# A nanobody against a Cro/CI family regulator

## The starting design and how it sits

The starting design is a 118-residue nanobody (VHH) set against a Cro/CI family transcriptional regulator from Gammaproteobacteria, possibly one domain of it.

Target sequence: MSPIEVAVKAVGSQAALARELGVSAPFVSQMVSGVKNVPPGLCRAIEALTGGEVTAEQLRPDVFERVATESAA

Starting design: QVKLEESGGGLVQAGGSLRLSCAASGSLSSYISMGWFRQAPGKEREFVADILFSRDSTYYADSVKGRFTIYRDNYKNTVYLQMNSLKPEDTAVYYCNAVRRRTYDDYWGQGTQVTVSS

Structure prediction before any mutation:
């Protein structure tokens, strides 16, 4: 189960998650299907809505969970 | 086209204050959220603060809670980060991130350097 699917289940439904975030239900469906990424600006809100069951780092590891790579190479 | 113009960075003594600005192209009503991330050399990118406009909700990293305040000015289409009680650990490049309402795509600014000397 993807992190966004876990978040939908934790909140109760795709419609419920859309209402809590203030986004369209079609957009939530697109995130669940993988057509759209979860935007960085929603990740902390989703984390809060799930009581931390889903984290921003799980939703967008490319934005929140990064290995520091500004080394001289 | 979305444009984010960051400003307000600079050099400041520990204990001092700075206010960062992120001016967005078009109205703030065109965005779902705007916020700030930061990255110091050799460290991971770190979330600082954001606003979810639809809920008027603000979120802060624990490391800045109580010292930093994020807020908006709808007339100037700008989000501000007021940074008080600055510490050397706050030294980083600060990046603005915005999520567009129409597309849900996100956009990043070029970054503004904040340097806090002891």
């Amino acid at each position: 189960m993807s992190p966004i699917e876990v978040a939908v289940k934790a909140v109760g439904s795709q419609a419920a998650l859309a209402r809590e975030l203030g986004v369209s239900a079609p957009f939530v469906s697109q995130m669940v299907s993988g057509v759209k990424n979860v935007p960085p600006g929603l990740c902390r809100a989703i984390e809060a809505l799930t009581g931390g069951e889903v984290t921003a780092e799980q939703l967008r590891p490319d934005v929140f969970e990064r290995v520091a790579t500004e080394s001289a190479a | 086209q979305v444009k984010l113009e960051e400003s307000g960075g600079g050099l400041v003594q520990a204990g001092g204050s700075l206010r960062l600005s992120c001016a967005a192209s078009g109205s703030l009503s065109s965005y779902i959220s705007m916020g700030w991330f930061r990255q110091a050399p050799g460290k991971e990118r770190e979330f600082v603060a954001d606003i979810l406009f639809s809920r008027d909700s603000t979120y802060y990293a624990d490391s800045v809670k109580g010292r930093f305040t994020i807020y908006r000015d709808n007339y100037k289409n700008t989000v501000y980060l007021q940074m008080n009680s600055l510490k050397p650990e706050d030294t980083a490049v600060y990046y603005c991130n915005a999520v567009r309402r129409r597309t849900y795509d996100d956009y990043w600014g070029q970054g503004t350097q904040v340097t806090v000397s002891s």

Residues are numbered sequentially along each chain, without an antibody numbering scheme. Every structure and every effect on binding here is a computer prediction, not a measurement.

The binder's CDR2 meets target Glu20 to Gly22 through Ser54 and Arg55, and target Arg44 and Ala45 through Tyr59. Ser33 in CDR1 rests on target Gly41. In CDR3, Asn97, Val99 and Asp106 cover target Pro39 and Pro40, while Tyr104 reaches target Val23, Ser24 and Phe27. Framework residues Phe37, Phe47 and Trp108 together cover target Val63 and Phe64.

Each round makes substitutions in the incumbent, the best design so far, and is compared with it.

## The target's prolines and their neighbours

Q: Does predicted binding survive V99D intact?

A: No, it weakens, and the starting design stays. Binder Val99 lies against target Pro39. Aspartate keeps that contact and adds a hydrogen bond to the backbone of target Gly41, while binder Ile32 reaches target Leu42. Stripping water from a carboxylate beside a nonpolar proline probably costs more than the bond repays.

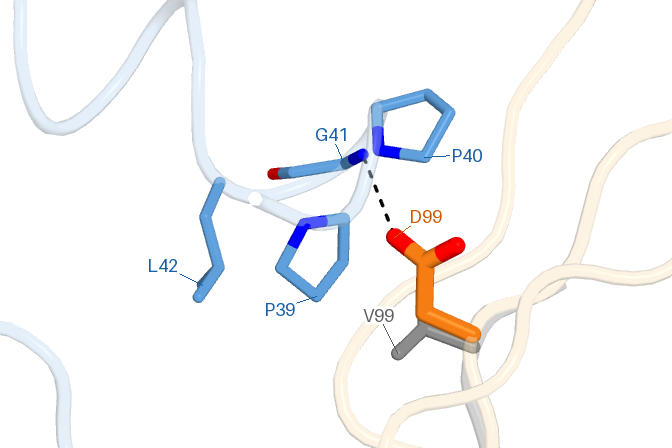
V99D beside target Pro39 to Leu42, with the old side chain gray, the new one orange and target residues blue. Each close-up shows one of several predicted models, with close polar atoms joined by dashes; the text follows the consensus of the predictions, so the two can differ.

Q: I need a binder predicted to be at least as good as the incumbent. Does R55Y+Y59H clear that bar?

A: Yes, it roughly matches it, though it does not replace it. Binder Arg55 has a salt bridge and a backbone hydrogen bond to target Glu20, whereas tyrosine only grazes that area. His59 covers target Arg44 and Ala45 as Tyr59 does. New contacts elsewhere, including a salt bridge from binder Glu46 to target Arg66, may offset the loss.

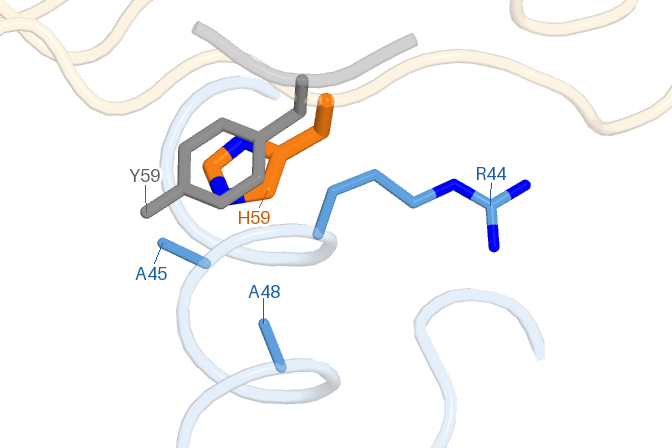
Y59H with target Arg44, Ala45 and Ala48.

Q: If I introduce N97R, does predicted binding go down?

A: Yes, it drops, so Asn97 stays. Both side chains at this CDR3 position touch target Pro40. With arginine, nearby contacts rearrange: binder Ser33 leaves target Gly41, and binder Ser54 loses its hydrogen bond to the backbone of target Leu21. A charged side chain may be hard to accommodate against the proline.

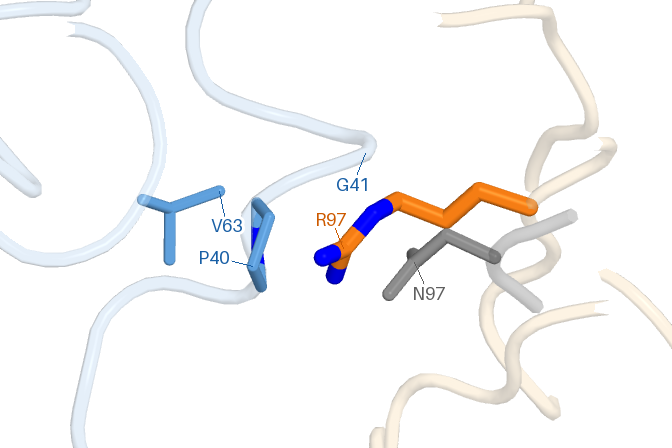
N97R with target Pro40, Gly41 and Val63.

Q: I only have budget for variants predicted to improve binding. Does V99F+D106G qualify?

A: It doesn't; predicted binding goes down, and the pair is dropped. Binder Phe99 spreads beyond target Pro39 to Phe27 and Leu42, but Gly106 gives up the aspartate's contact with target Pro40. The ring could be too bulky, or glycine could loosen CDR3; this round cannot separate the two.

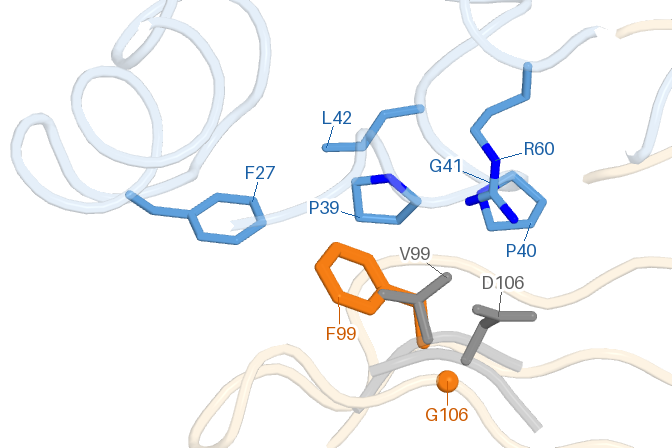
V99F+D106G with target Phe27, Pro39 to Leu42 and Arg60.

Q: Is the design a worse binder than the incumbent after S33D+S54R?

A: Yes, it is predicted to bind far worse, and neither substitution is kept. Binder Ser33 sits on target Gly41, and Ser54 lies along target Leu21 and Gly22. The variant has no reliable placement on the target, so its contacts cannot be read. Either new charge could be at fault.

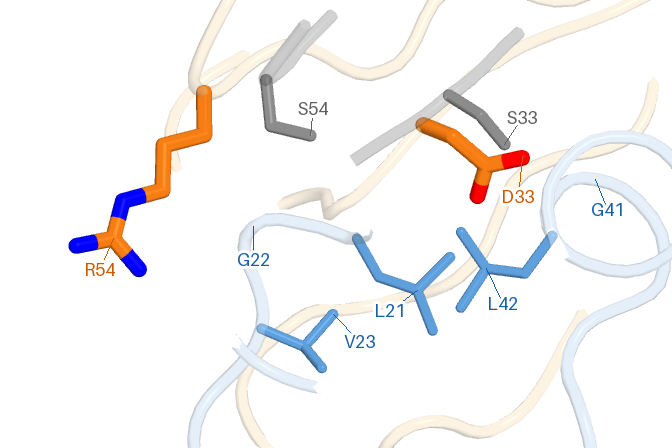
S33D+S54R with target Leu21 to Val23, Gly41 and Leu42.

## The rim and the centre

Q: Should I expect S57R+T103Q to leave binding intact, or change it?

A: Expect a change for the better; this variant becomes the incumbent. Binder position 57 in CDR2 has no lasting target contact before or after, and position 103 in CDR3 only brushes target Lys36 either way. Binder Arg55 gains contact with target Leu21, but the contacts do not really explain the improvement.

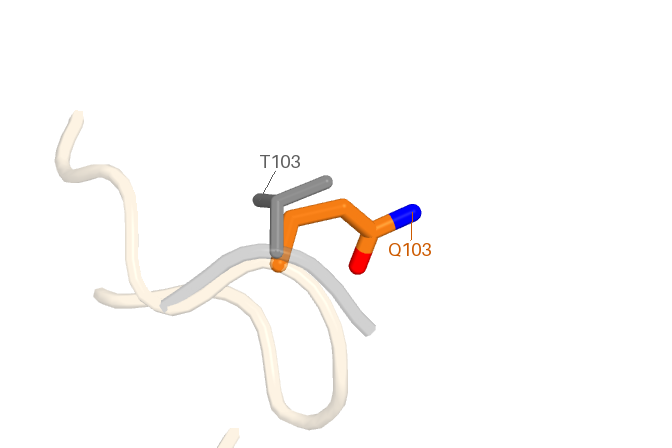
T103Q, with no target residue close enough to be drawn.

Q: In this incumbent, does predicted binding come through V99D intact?

A: No, it weakens greatly, and Val99 stays. Binder Asp99 again touches target Pro39 and bonds to the Gly41 backbone. Meanwhile, binder Ser54 and Arg55 lose their hold on target Leu21. A new hydrogen bond in one loop can come with losses in another.

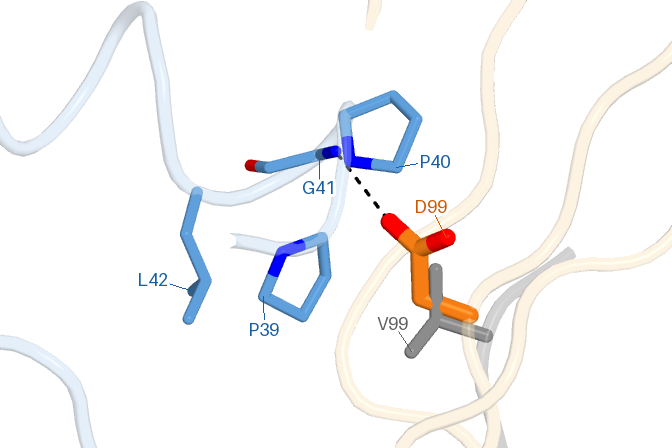
V99D with target Pro39, Pro40, Gly41 and Leu42.

Q: I want at least the incumbent's predicted binding. Does S33A+Y59H reach that bar?

A: Yes, and surpasses it, so both substitutions are carried forward. Binder Ala33 keeps the serine's contact with target Gly41. His59 holds target Arg44 and Ala45 but gives up the tyrosine's reach to Ala48. Binder Ile32 and Leu52 settle on target Leu42, and Leu52 also on Leu21, while binder Ser54 loosens. Closer nonpolar packing may explain the gain, though neither substitution is tested alone.

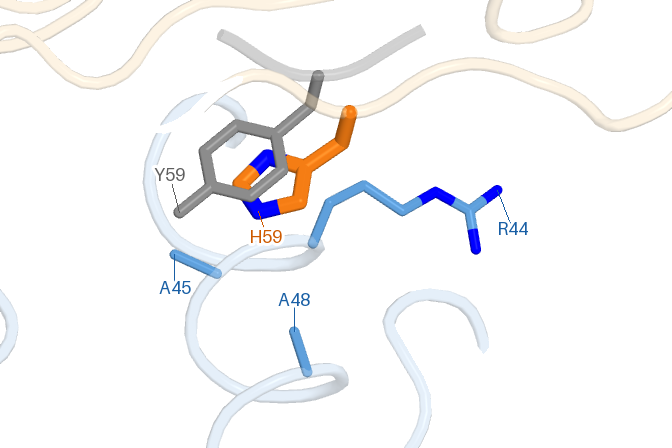
Y59H beside target Arg44, Ala45 and Ala48.

## Around target Glu20 and Pro39

Q: If I introduce R55Y+V99D, does predicted binding fall?

A: Yes, it drops, and the incumbent stands. Binder Tyr55 trades arginine's salt bridge to target Glu20 for contact with Leu21 and Gly22 and a hydrogen bond to the Arg19 backbone. Binder Asp99 stays on target Pro39 and pairs with Lys36. Binder Arg57, which by now also bridges to target Glu20, lets go, and binder Tyr104 leaves target Val23.

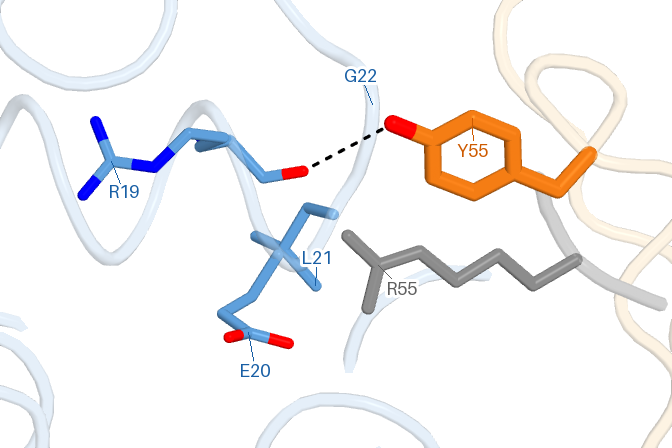
R55Y with target Arg19, Glu20, Leu21 and Gly22.

Q: My budget covers only predicted improvements. Does V99D alone qualify on this incumbent?

A: It doesn't; predicted binding goes down, and valine is kept. Binder Asp99 touches target Pro39 with no polar partner, and a new salt bridge from binder Glu44 to target Arg66 does not rescue it. Aspartate has now lost in each incumbent, which suggests that this site prefers an uncharged side chain.

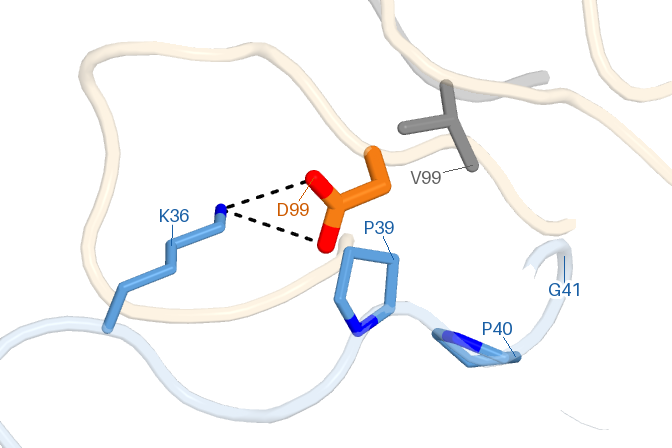
V99D with target Lys36 and Pro39 to Gly41.

Q: Does D50T+V99I make a worse binder than the incumbent?

A: Yes, far worse by prediction, and the pair is discarded. In CDR2, Thr50 bonds to the backbone of target Gly41, which Asp50 only skims. Binder Ile99 extends from target Pro39 to Gly41 and Leu42. The whole binder shifts, with its Ala33 leaving target Gly41 and its Asn97 leaving target Pro40. Either substitution might upset a close fit.

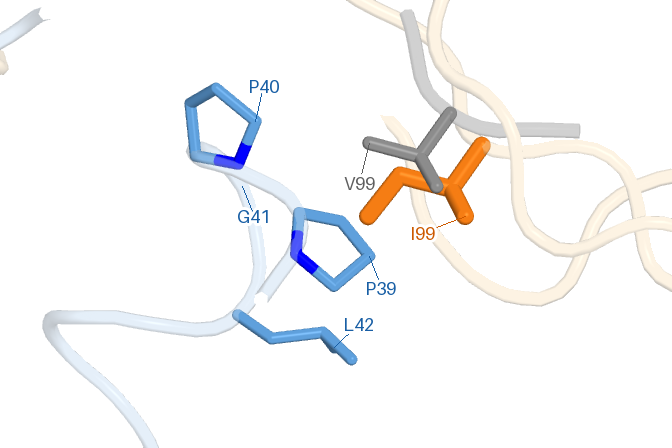
V99I with target Pro39 to Leu42.

## Along target Leu21 to Phe27, and across to Leu42

Q: Should I expect Y104L to preserve binding, or alter it?

A: Expect a large change for the worse, so Tyr104 stays. The binder's tyrosine lies against target Val23 and Phe27 and hydrogen-bonds to the Ser24 backbone. Leucine keeps Phe27 and reaches target Met31 and Pro39, but loses Val23 and the bond. Nonpolar contact alone seems insufficient here.

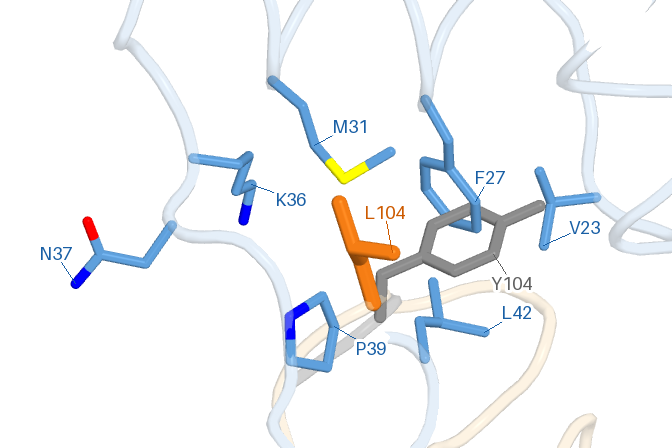
Y104L with target residues including Val23, Phe27, Met31 and Pro39.

Q: Does predicted binding survive S54F intact?

A: Yes, and it improves, giving a new incumbent. By this stage binder Ser54 has only slight contact with target Glu20, Leu21 and Gly22. Phenylalanine lies against that whole stretch, and binder Arg57 gains a hydrogen bond to the Glu20 backbone. Glycine leaves the main chain exposed, probably offering a good seat for a flat ring.

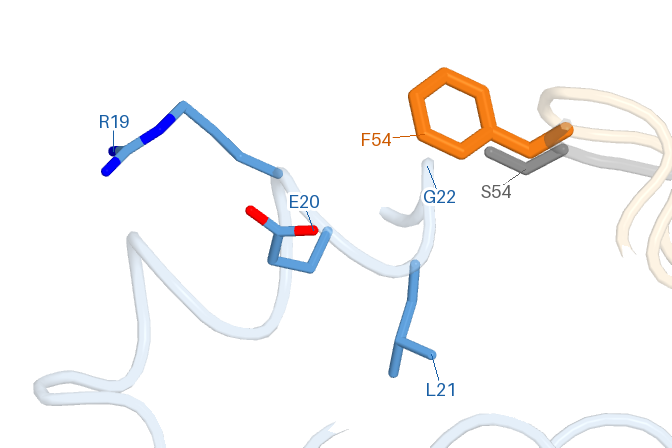
S54F with target Arg19 to Gly22.

Q: I need to match or beat the incumbent's predicted binding. Does N97D clear that bar?

A: No, it falls short, and Asn97 is retained. Binder Asp97 hardly reaches target Pro40, on which asparagine rests. Binder Leu52, Arg57 and Trp108 also lose contacts. Aspartate is nearly the same size as asparagine and arginine also loses here, so charge of either sign appears unwelcome.

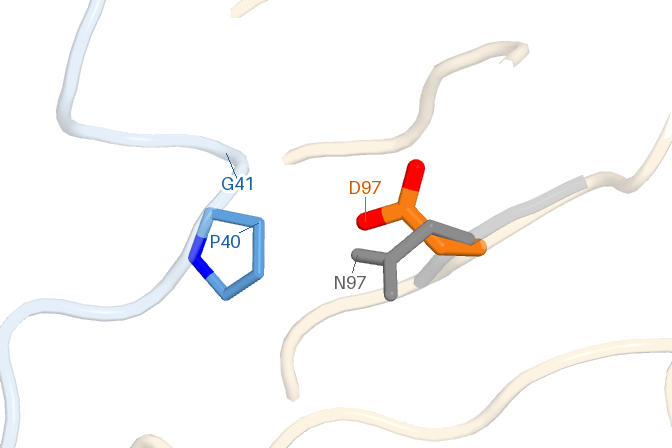
N97D with target Pro40 and Gly41.

Q: If I introduce Y104F, does predicted binding go down?

A: Yes, it drops steeply, so tyrosine stays. Binder Phe104 keeps the ring's contacts with target Val23 and Phe27, but the hydrogen bond to the Ser24 backbone is gone. Only the hydroxyl is removed, which points to that bond as an anchor. Leucine lacks it too.

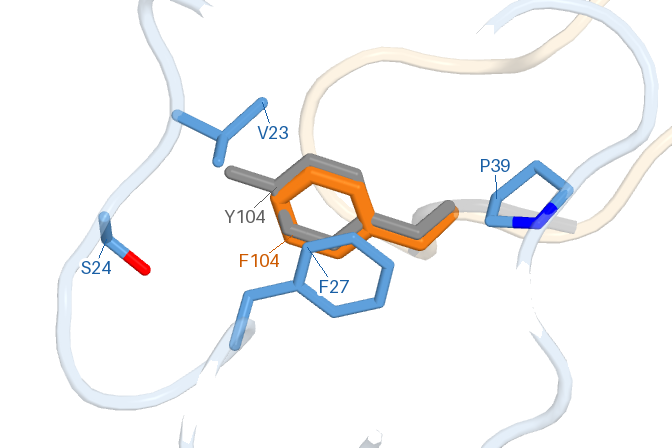
Y104F with target Val23, Ser24, Phe27 and Pro39.

Q: I can only afford variants with better predicted binding. Does L52R+Y104I qualify?

A: It doesn't; predicted binding falls sharply, and the incumbent stands. No dependable binding arrangement emerges. The substitutions put a charge where binder Leu52 meets target Leu21 and Leu42, and remove Tyr104's ring and hydroxyl. Losing tyrosine could be enough, so arginine's share is unknown.

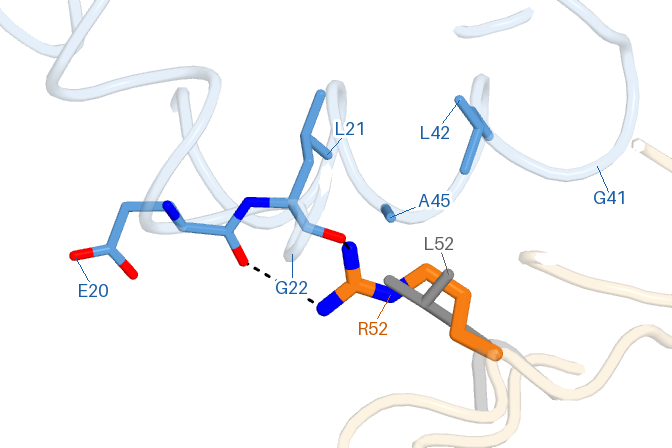
L52R with target Glu20 to Gly22, Gly41, Leu42 and Ala45.

Q: Is the design a worse binder than the incumbent after A33D?

A: Yes, it is predicted to bind far worse, and alanine is kept. Binder Asp33 still touches target Gly41, but binder Asn97 comes off target Pro40. A carboxylate is probably too large or too polar for this close approach. Asp33 may therefore also have contributed to the S33D+S54R result.

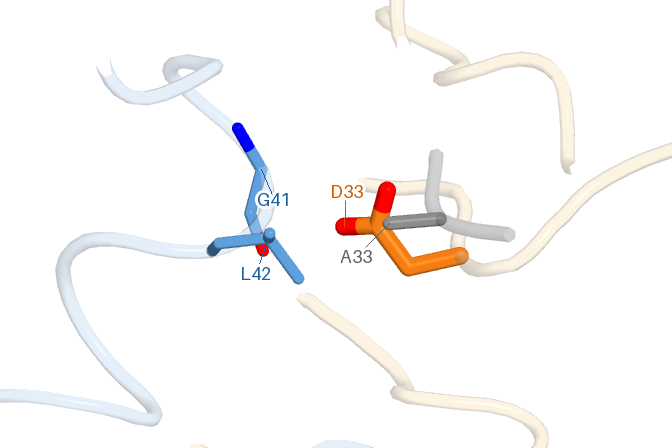
A33D with target Gly41 and Leu42.

Q: Should I expect L52V to leave binding intact, or change it?

A: Expect it to stay about the same; the incumbent keeps Leu52. The binder's leucine spans target Leu21 and Leu42, while the shorter valine holds only Leu42. The reach to Leu21 appears dispensable in this design.

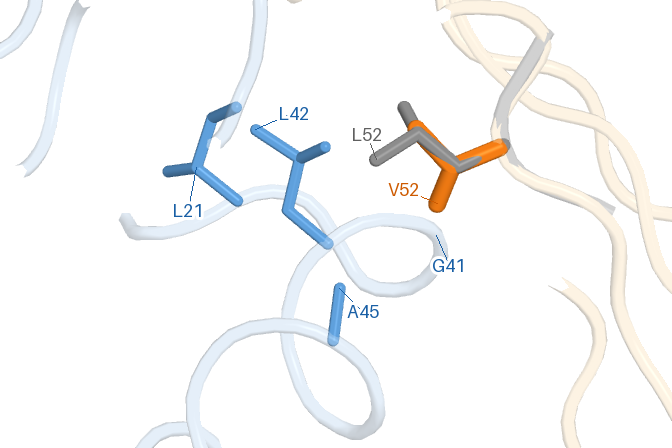
L52V with target Leu21, Gly41, Leu42 and Ala45.

## The resulting design

The best design carries S33A+S54F+S57R+Y59H+T103Q. It is predicted to bind far better than the starting design, with a confidently modelled interface.

Final design: QVKLEESGGGLVQAGGSLRLSCAASGSLSSYIAMGWFRQAPGKEREFVADILFFRDRTHYADSVKGRFTIYRDNYKNTVYLQMNSLKPEDTAVYYCNAVRRRQYDDYWGQGTQVTVSS

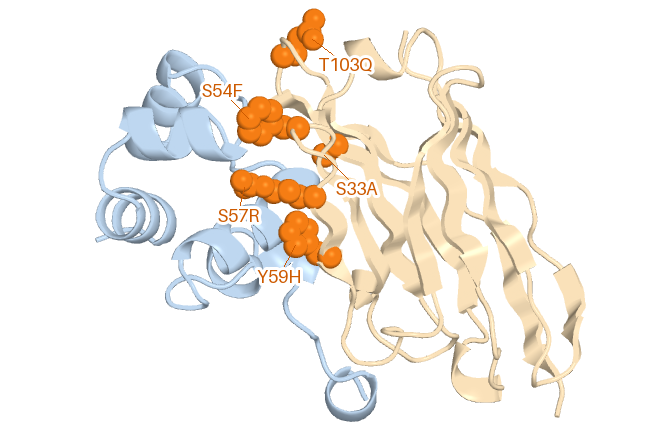
The whole final complex, with the target pale blue, the binder pale orange and side chains that differ from the start as orange spheres.

## What this target wants

The predictions favor uncharged residues at three binder positions over target Pro39 to Gly41: a small alanine at 33, asparagine at 97 and valine at 99. They favor tyrosine at binder 104, with its hydroxyl bonded to the target's Ser24 backbone, and phenylalanine at 54, against target Glu20 to Gly22. At binder 52, either leucine or valine serves against target Leu42.

Around this core, the best model pairs binder Arg55 and Arg57 with target Glu20, and binder Glu44 and Glu46 with target Arg66. Binder His59 covers target Arg44 and Ala45, and the framework aromatics cover target Val63 and Phe64. None of these is tested on its own.

The predictions argue against aspartate at binder 33, 97 or 99, arginine at 97, and losing the hydroxyl at 104. Larger side chains at 99 lose too, though only in paired substitutions. Extra contacts that come at the expense of the central fit are best avoided.